Biochemist: The target is an SCP2 sterol-binding domain-containing protein from an Anaerolineae bacterium.

Target sequence: MSTEKRVRRIFEKLPETFVPENAQGVKATIQFHLTGDGSGDWLVSIADGRVLVEERQIDKADLTLTLSAADYAAITSGESSAMILYALGRIKADGNLSLVMKFREMFDPSRVDQ

Starting nanobody, numbered sequentially along the chain: QVQLQESGGGLVQPGGSLRLSCAASGSISIDSAMGWYRQTPGNQRELVATILGEVFIDYADSLKGRFTISRENAENTVYLQMNSLKPEDTAIYYCKYTEYLALIRKENYWGQGTQVTVSS

Structure prediction before any mutation:
């Protein structure tokens, strides 16, 4: 499966992992700017206990995460550690950094059976 | 497996301070978060503060400015500095460790809790 197809599947599946209980009172936009092979812009919007994922770029998201599409796919599959890649400068996080932690709490695929 | 040991709870007067600590042992992941939740009788556990690695921090809005979380990854220990304590802060404080298996899987571990009592 190509990196582009892996990334697209990740974002298509993301709403299925959403945990509304952990998103109470959250109104936020998280912009993923993916570079390199499989590049693209993905917007995750959270409001009113709901999530919307779009292939889209906006001018000023609350948090912008910039990394290669290959690195994002590797993080999602468990092949790479997000914290290691961040320490190496391969992930840039701009904006409201508390949303990094909130994102990890609002999405939990380990509780969803396939 | 991860085991958590909280300490630092106790009795304090209103306006006082306490520092909680939680040491994690076992199979510790670099891609992990630690944090504190609190619970009063008859209520659900509520977020106090969390920290991912040593850098990404989230606080309950009502506690910003009074409570500070920090983490020393070398010792696998998270701290909660609680200042200007009020009777409403009386609760059992639980340490939480979350190991992230990529962005799509996580495992949670809870400590046994430490009691904080503000002058009763």

Structural biologist: All the structures and shifts in binding here are computed, not measured.

Biochemist: What happens to binding when the nanobody carries T50M?

Structural biologist: It probably stays level, so the baseline stands. In CDR2, threonine and methionine both rest against the target's M101. Elsewhere, the binder's A102 gains contact with the target's G78, but a few interactions go, including the salt bridge from the binder's K96 to the target's E105. The longer side chain seems tolerated without offering a net gain.

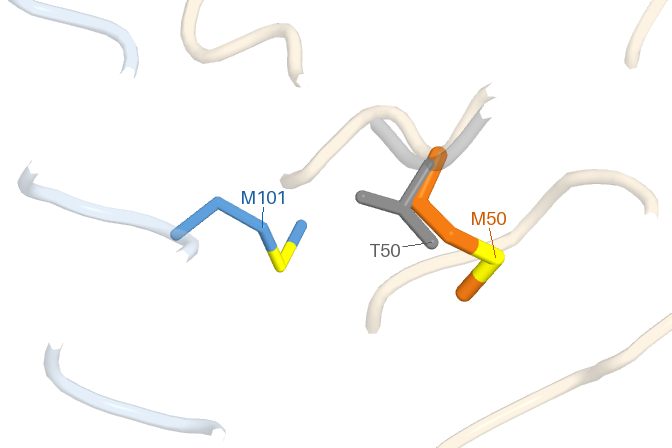
T50M beside the target's M101, with the old side chain gray, the new one orange and target residues blue. Each close-up shows one of several predicted models, with close polar atoms joined by dashes; a bond that most other predictions lack is treated as absent in the text.

Biochemist: Does T50Y+K106V undermine what the baseline does well?

Structural biologist: Yes, predicted binding is far worse, with no reliable pose. K106, in CDR3, forms a salt bridge with the target's E105 and hydrogen bonds to the backbone of R104 and E105, which valine's side chain cannot do. Tyrosine might also crowd the target's M101. Either change could be responsible.

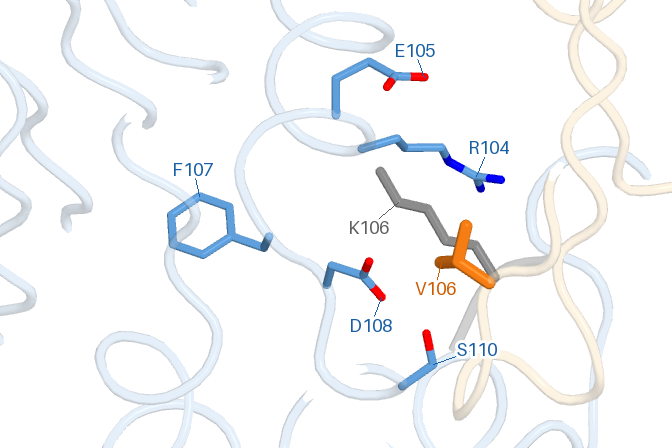
K106V overlaid on the baseline pose, near the target's R104, E105 and D108.

Biochemist: How does D31E+Y100H alter the way the binder recognises the target?

Structural biologist: Predicted recognition worsens sharply, and the binder's placement becomes uncertain. In the baseline, D31 in CDR1 pairs with the target's R104, while Y100 in CDR3 lies against that arginine and hydrogen bonds to the target's E105. Glutamate pushes the charge farther out and histidine shrinks the ring, so both might disturb the fit around R104.

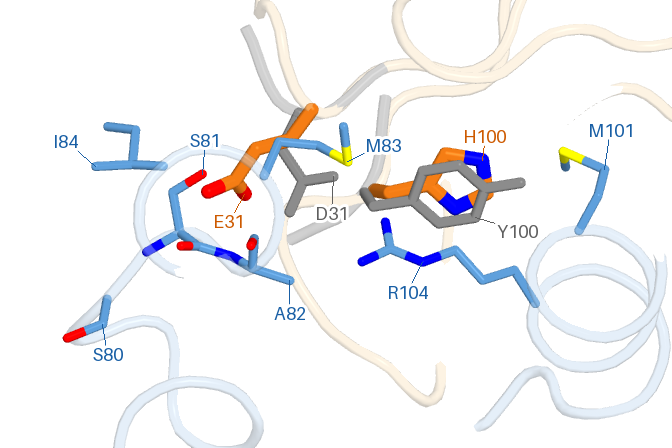
D31E+Y100H overlaid on the baseline pose, near the target's S81, M83 and R104.

Biochemist: What's the effect of D58Q on binding?

Structural biologist: Negative, and strongly so in the prediction. D58, in CDR2, sits against the target's M101 and K102 and forms a salt bridge with that lysine. Glutamine yields no trustworthy pose. It is longer and uncharged, so I infer that a well-placed negative charge matters here.

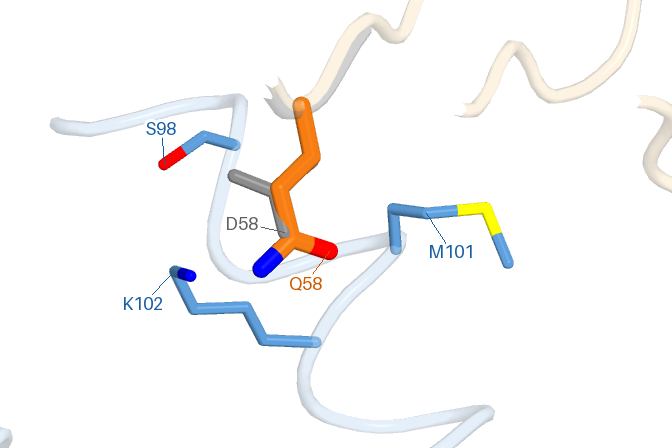
D58Q overlaid on the baseline pose, beside the target's S98, M101 and K102.

Biochemist: What happens to binding with L103P?

Structural biologist: It probably deteriorates. This CDR3 leucine starts out against the target's Y72 and I75, while the proline variant cannot be placed with confidence. Proline has less reach, restricts the backbone and lacks an amide hydrogen, any of which could unsettle the loop.

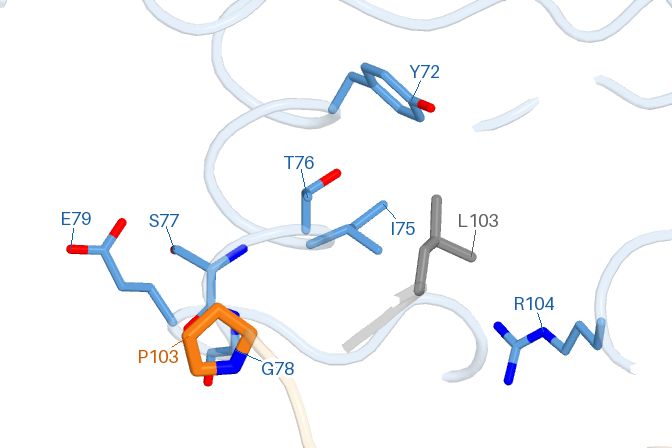
L103P overlaid on the baseline pose, near the target's Y72, I75 and T76.

Biochemist: Does F56Y undermine the baseline?

Structural biologist: Yes, it is predicted to do so badly. F56, in CDR2, nestles among the target's M83, Y86, L97 and V100, a largely hydrophobic patch. Tyrosine adds only a hydroxyl, yet no dependable pose emerges. The site may lack room for that group, or a partner to compensate for stripping away its water.

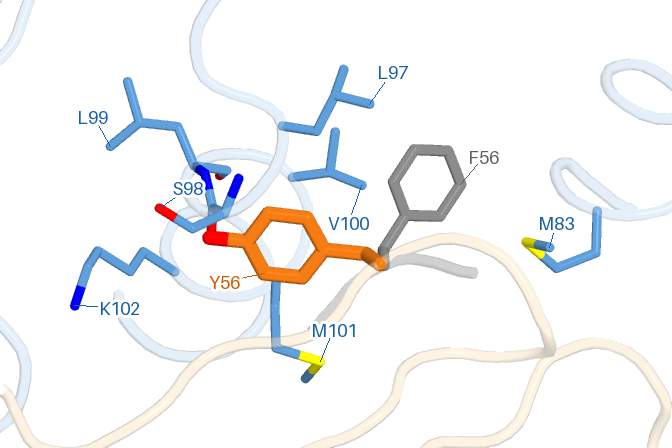
F56Y overlaid on the baseline pose, near the target's M83, L97 and V100.

Biochemist: How does K106R alter recognition?

Structural biologist: Recognition is predicted to improve, and this becomes the baseline. Arginine keeps the hydrogen bond to the backbone of the target's R104, gives up the links to E105 and forms a salt bridge with D108, which lysine merely leans on. Its broad, charged tip plausibly suits that aspartate. Across the interface, the binder's D31 gains hydrogen bonds to the target's S81 and the backbone of M83, so the benefit may not be purely local.

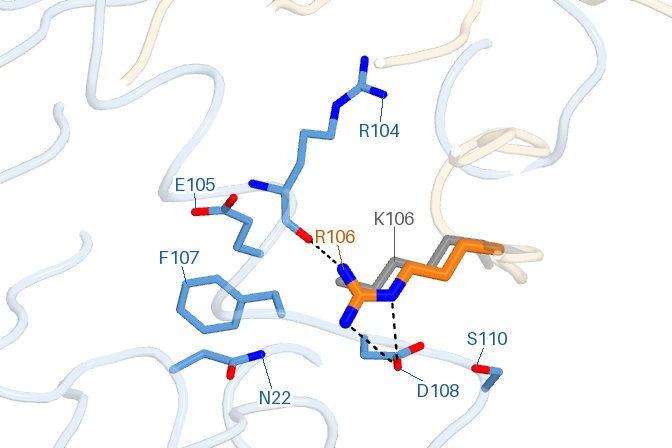
K106R with the target's R104, E105, F107 and D108.

Biochemist: And the effect of A102G?

Structural biologist: Positive, by a large predicted margin, so it joins K106R in the baseline. The CDR3 alanine sits against the target's G78, whereas glycine only grazes I75, T76, G78 and R104. Its neighbours take over: the binder's L101 now meets the target's G78, and its L103 forms a hydrogen bond with the target's T76, backbone to backbone. The binder's D31 also bonds to the backbone of the target's A82, though its L52 loses touch with the target's R104. Removing the methyl probably gives the loop the room or flexibility to settle better.

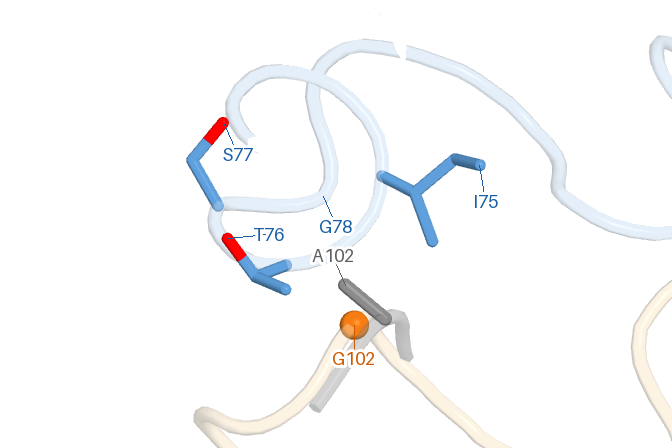
A102G beside the target's I75, T76, S77 and G78.

Biochemist: What happens to binding with T50I+L101V?

Structural biologist: It probably deteriorates a great deal, and the modelled arrangement is unreliable. Isoleucine replaces threonine's hydroxyl with hydrocarbon beside the target's M101. Valine shortens the binder's L101 and branches close to the backbone, which might cost the contact with the target's G78. I cannot separate their effects.

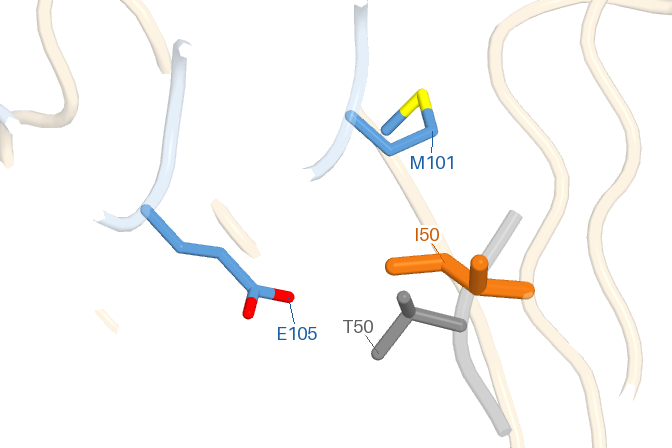
T50I near the target's M101 and E105.

Biochemist: Does I30H undermine the baseline?

Structural biologist: Yes, predicted binding is weaker. Both residues at this CDR1 position touch the target's I84, so the contacts alone don't explain it. A polar imidazole may simply be a poorer partner for isoleucine than an aliphatic side chain is.

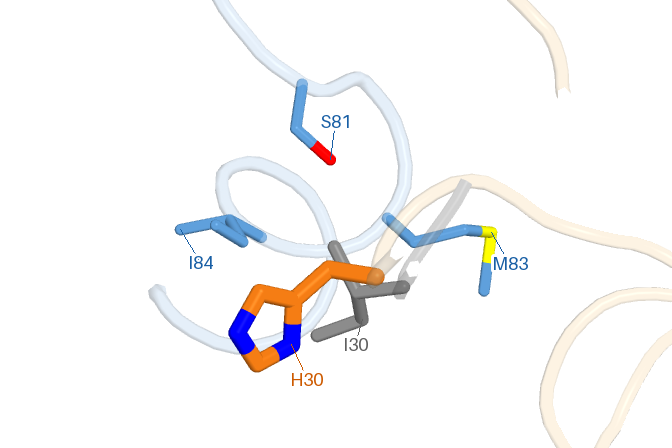
I30H beside the target's S81, M83 and I84.

Biochemist: How does F56P alter recognition?

Structural biologist: It worsens greatly in the prediction, leaving no credible pose. Proline cannot reach across the target's M83, Y86, L97 and V100 as the phenyl ring does, and it may distort CDR2. Together with the tyrosine result, this suggests the site wants a large side chain without a polar tip.

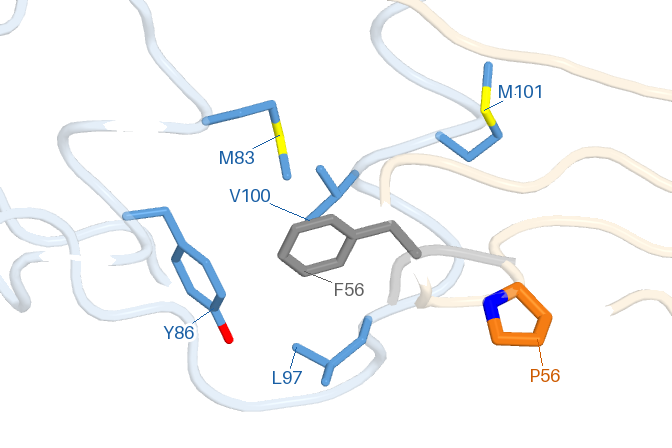
F56P overlaid on the baseline pose, near the target's M83, Y86, L97 and V100.

Biochemist: What's the effect of D58E+Y100G?

Structural biologist: Negative, with a steep predicted drop and no settled pose. Glutamate retains the charge that pairs with the target's K102 but extends its reach. Glycine removes the entire ring that lies against the target's R104. That loss could suffice, so this round cannot tell us whether glutamate alone is acceptable.

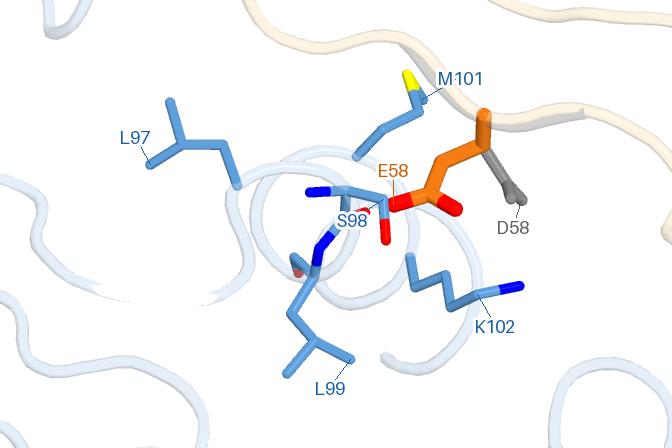
D58E overlaid on the baseline pose, near the target's S98, M101 and K102.

Biochemist: What happens to binding with L103Y?

Structural biologist: It probably stays level, and the baseline keeps leucine. Tyrosine preserves both the packing and the backbone hydrogen bond with the target's T76, and also reaches the target's F103 and R104. The backbone of the binder's G102 gains a hydrogen bond to that arginine too. These extra contacts bring no clear benefit, so backbone geometry may matter more here than size, which would also fit the proline result.

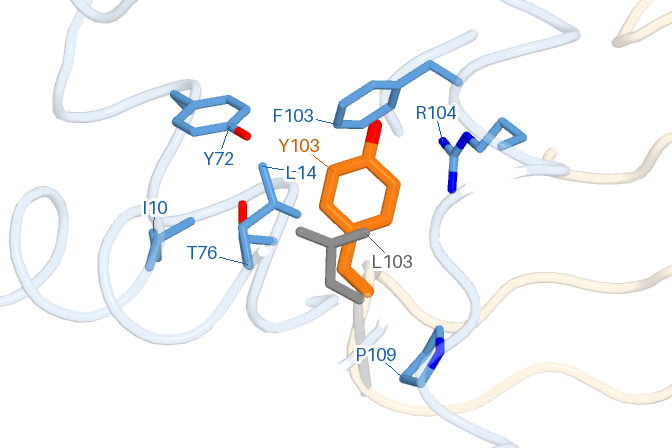
L103Y among the target's Y72, T76, F103 and R104.

Biochemist: Does G53L+D58T undermine the baseline?

Structural biologist: Yes, severely, according to the prediction, and the pose is doubtful. G53, in CDR2, only brushes the target's M83, and leucine might crowd that spot or strain the loop. Threonine at 58 cannot form the salt bridge to the target's K102. That echoes D58Q, though either change could contribute.

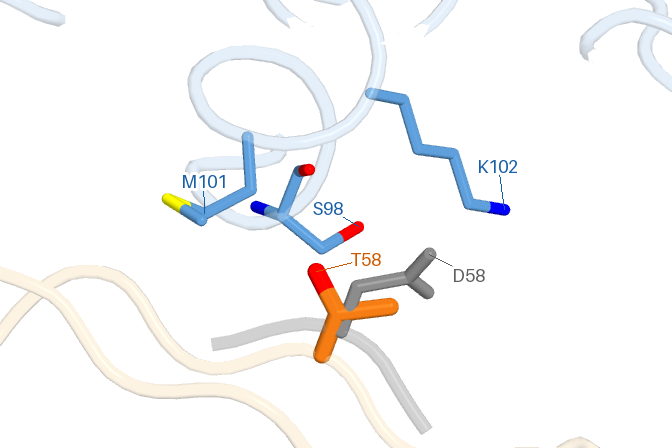
D58T beside the target's S98, M101 and K102.

Biochemist: How does Y100I alter recognition?

Structural biologist: Predicted recognition is far worse, with no convincing placement. Tyrosine offers a broad, flat face to the target's R104, and aromatic rings often pair well with arginine. Branched isoleucine offers no such face. This lone change suggests that tyrosine matters in itself, consistent with the paired changes that put histidine or glycine here.

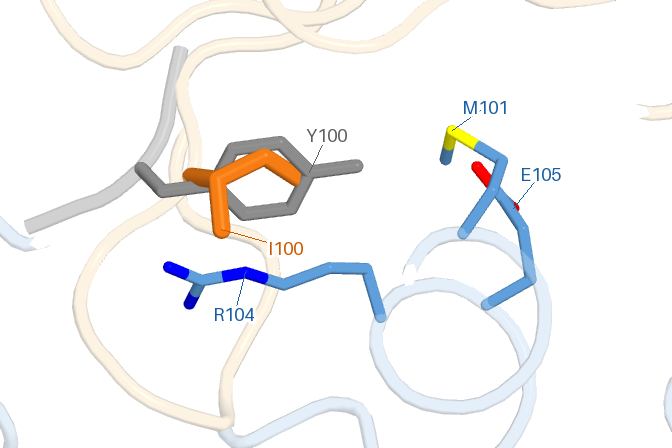
Y100I overlaid on the baseline pose, near the target's M101, R104 and E105.

Biochemist: What's the effect of I30V+A33S?

Structural biologist: Positive, as predicted binding improves, and both changes enter the baseline. In CDR1, valine keeps isoleucine's contact with the target's I84, and serine keeps alanine's contact with the target's M101. The new interaction is in CDR3, where the binder's R106 hydrogen bonds to the backbone of the target's F107. The local contacts don't explain the gain, and neither change can claim it alone.

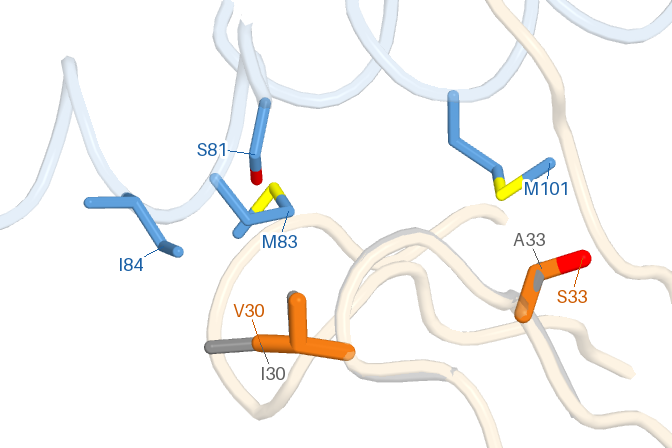
I30V+A33S with the target's S81, M83, I84 and M101.

Biochemist: What happens to binding with D58Y+L103N?

Structural biologist: It probably deteriorates markedly, so the baseline stands. Tyrosine touches the target's S98 as well as M101 and K102, but the salt bridge is gone. Asparagine keeps leucine's packing and backbone bond with the target's T76, while the binder's L101 loses contact with the target's G78. Given D58Q, I suspect the missing charge, although asparagine may share the blame.

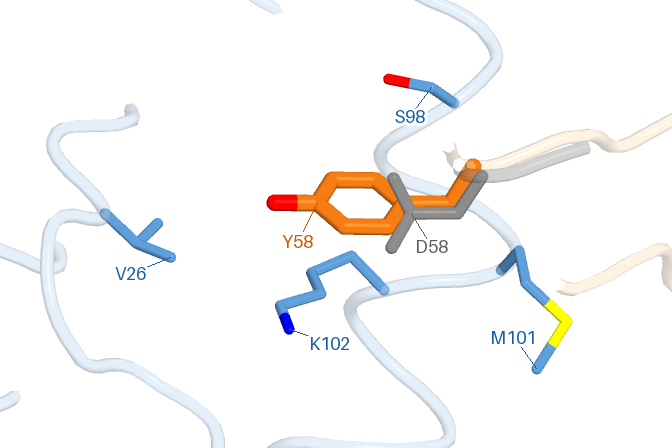
D58Y beside the target's S98, M101 and K102.

Biochemist: Which design comes out best overall?

Structural biologist: The one carrying I30V+A33S+A102G+K106R. It is predicted to bind far better than the starting nanobody, with a confidently modelled interface.

Its sequence: QVQLQESGGGLVQPGGSLRLSCAASGSISVDSSMGWYRQTPGNQRELVATILGEVFIDYADSLKGRFTISRENAENTVYLQMNSLKPEDTAIYYCKYTEYLGLIRRENYWGQGTQVTVSS

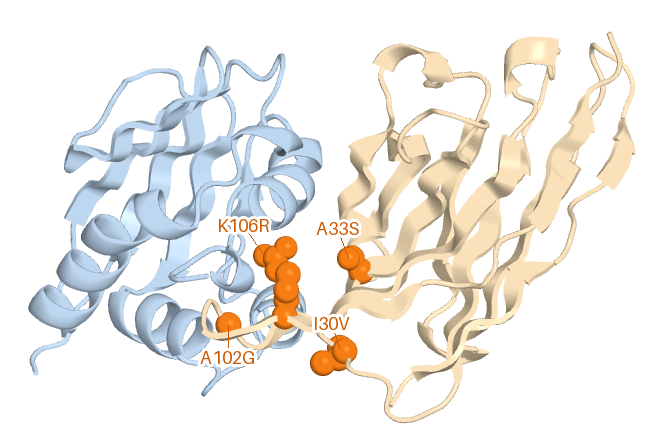
The whole final complex, with the target pale blue, the binder pale orange and side chains that differ from the start as orange spheres.

Biochemist: So what does this target want from a binder?

Structural biologist: The predictions favor phenylalanine at binder position 56 against the target's M83, Y86, L97 and V100, aspartate at 58 opposite the target's K102, and tyrosine at 100 against the target's R104. Single replacements at each are very costly.

In CDR3, they favor arginine at 106 for the target's D108 and nearby backbone, and glycine at 102, which seems to let the binder's L101 and L103 settle against the target's G78 and T76. Position 103 accepts leucine or tyrosine. In CDR1, they favor an aliphatic residue at 30 against the target's I84, with valine there and serine at 33 supported only as a pair. The retained D31 supplies hydrogen bonds along the target's S81 to M83. Beside the target's M101, threonine or methionine serves at binder position 50.

They argue against proline at 56 or 103, a hydroxyl on the ring at 56, histidine at 30, and losing the charge at 58 or the tyrosine at 100. Added bulk is no sure gain, even when it brings more contacts.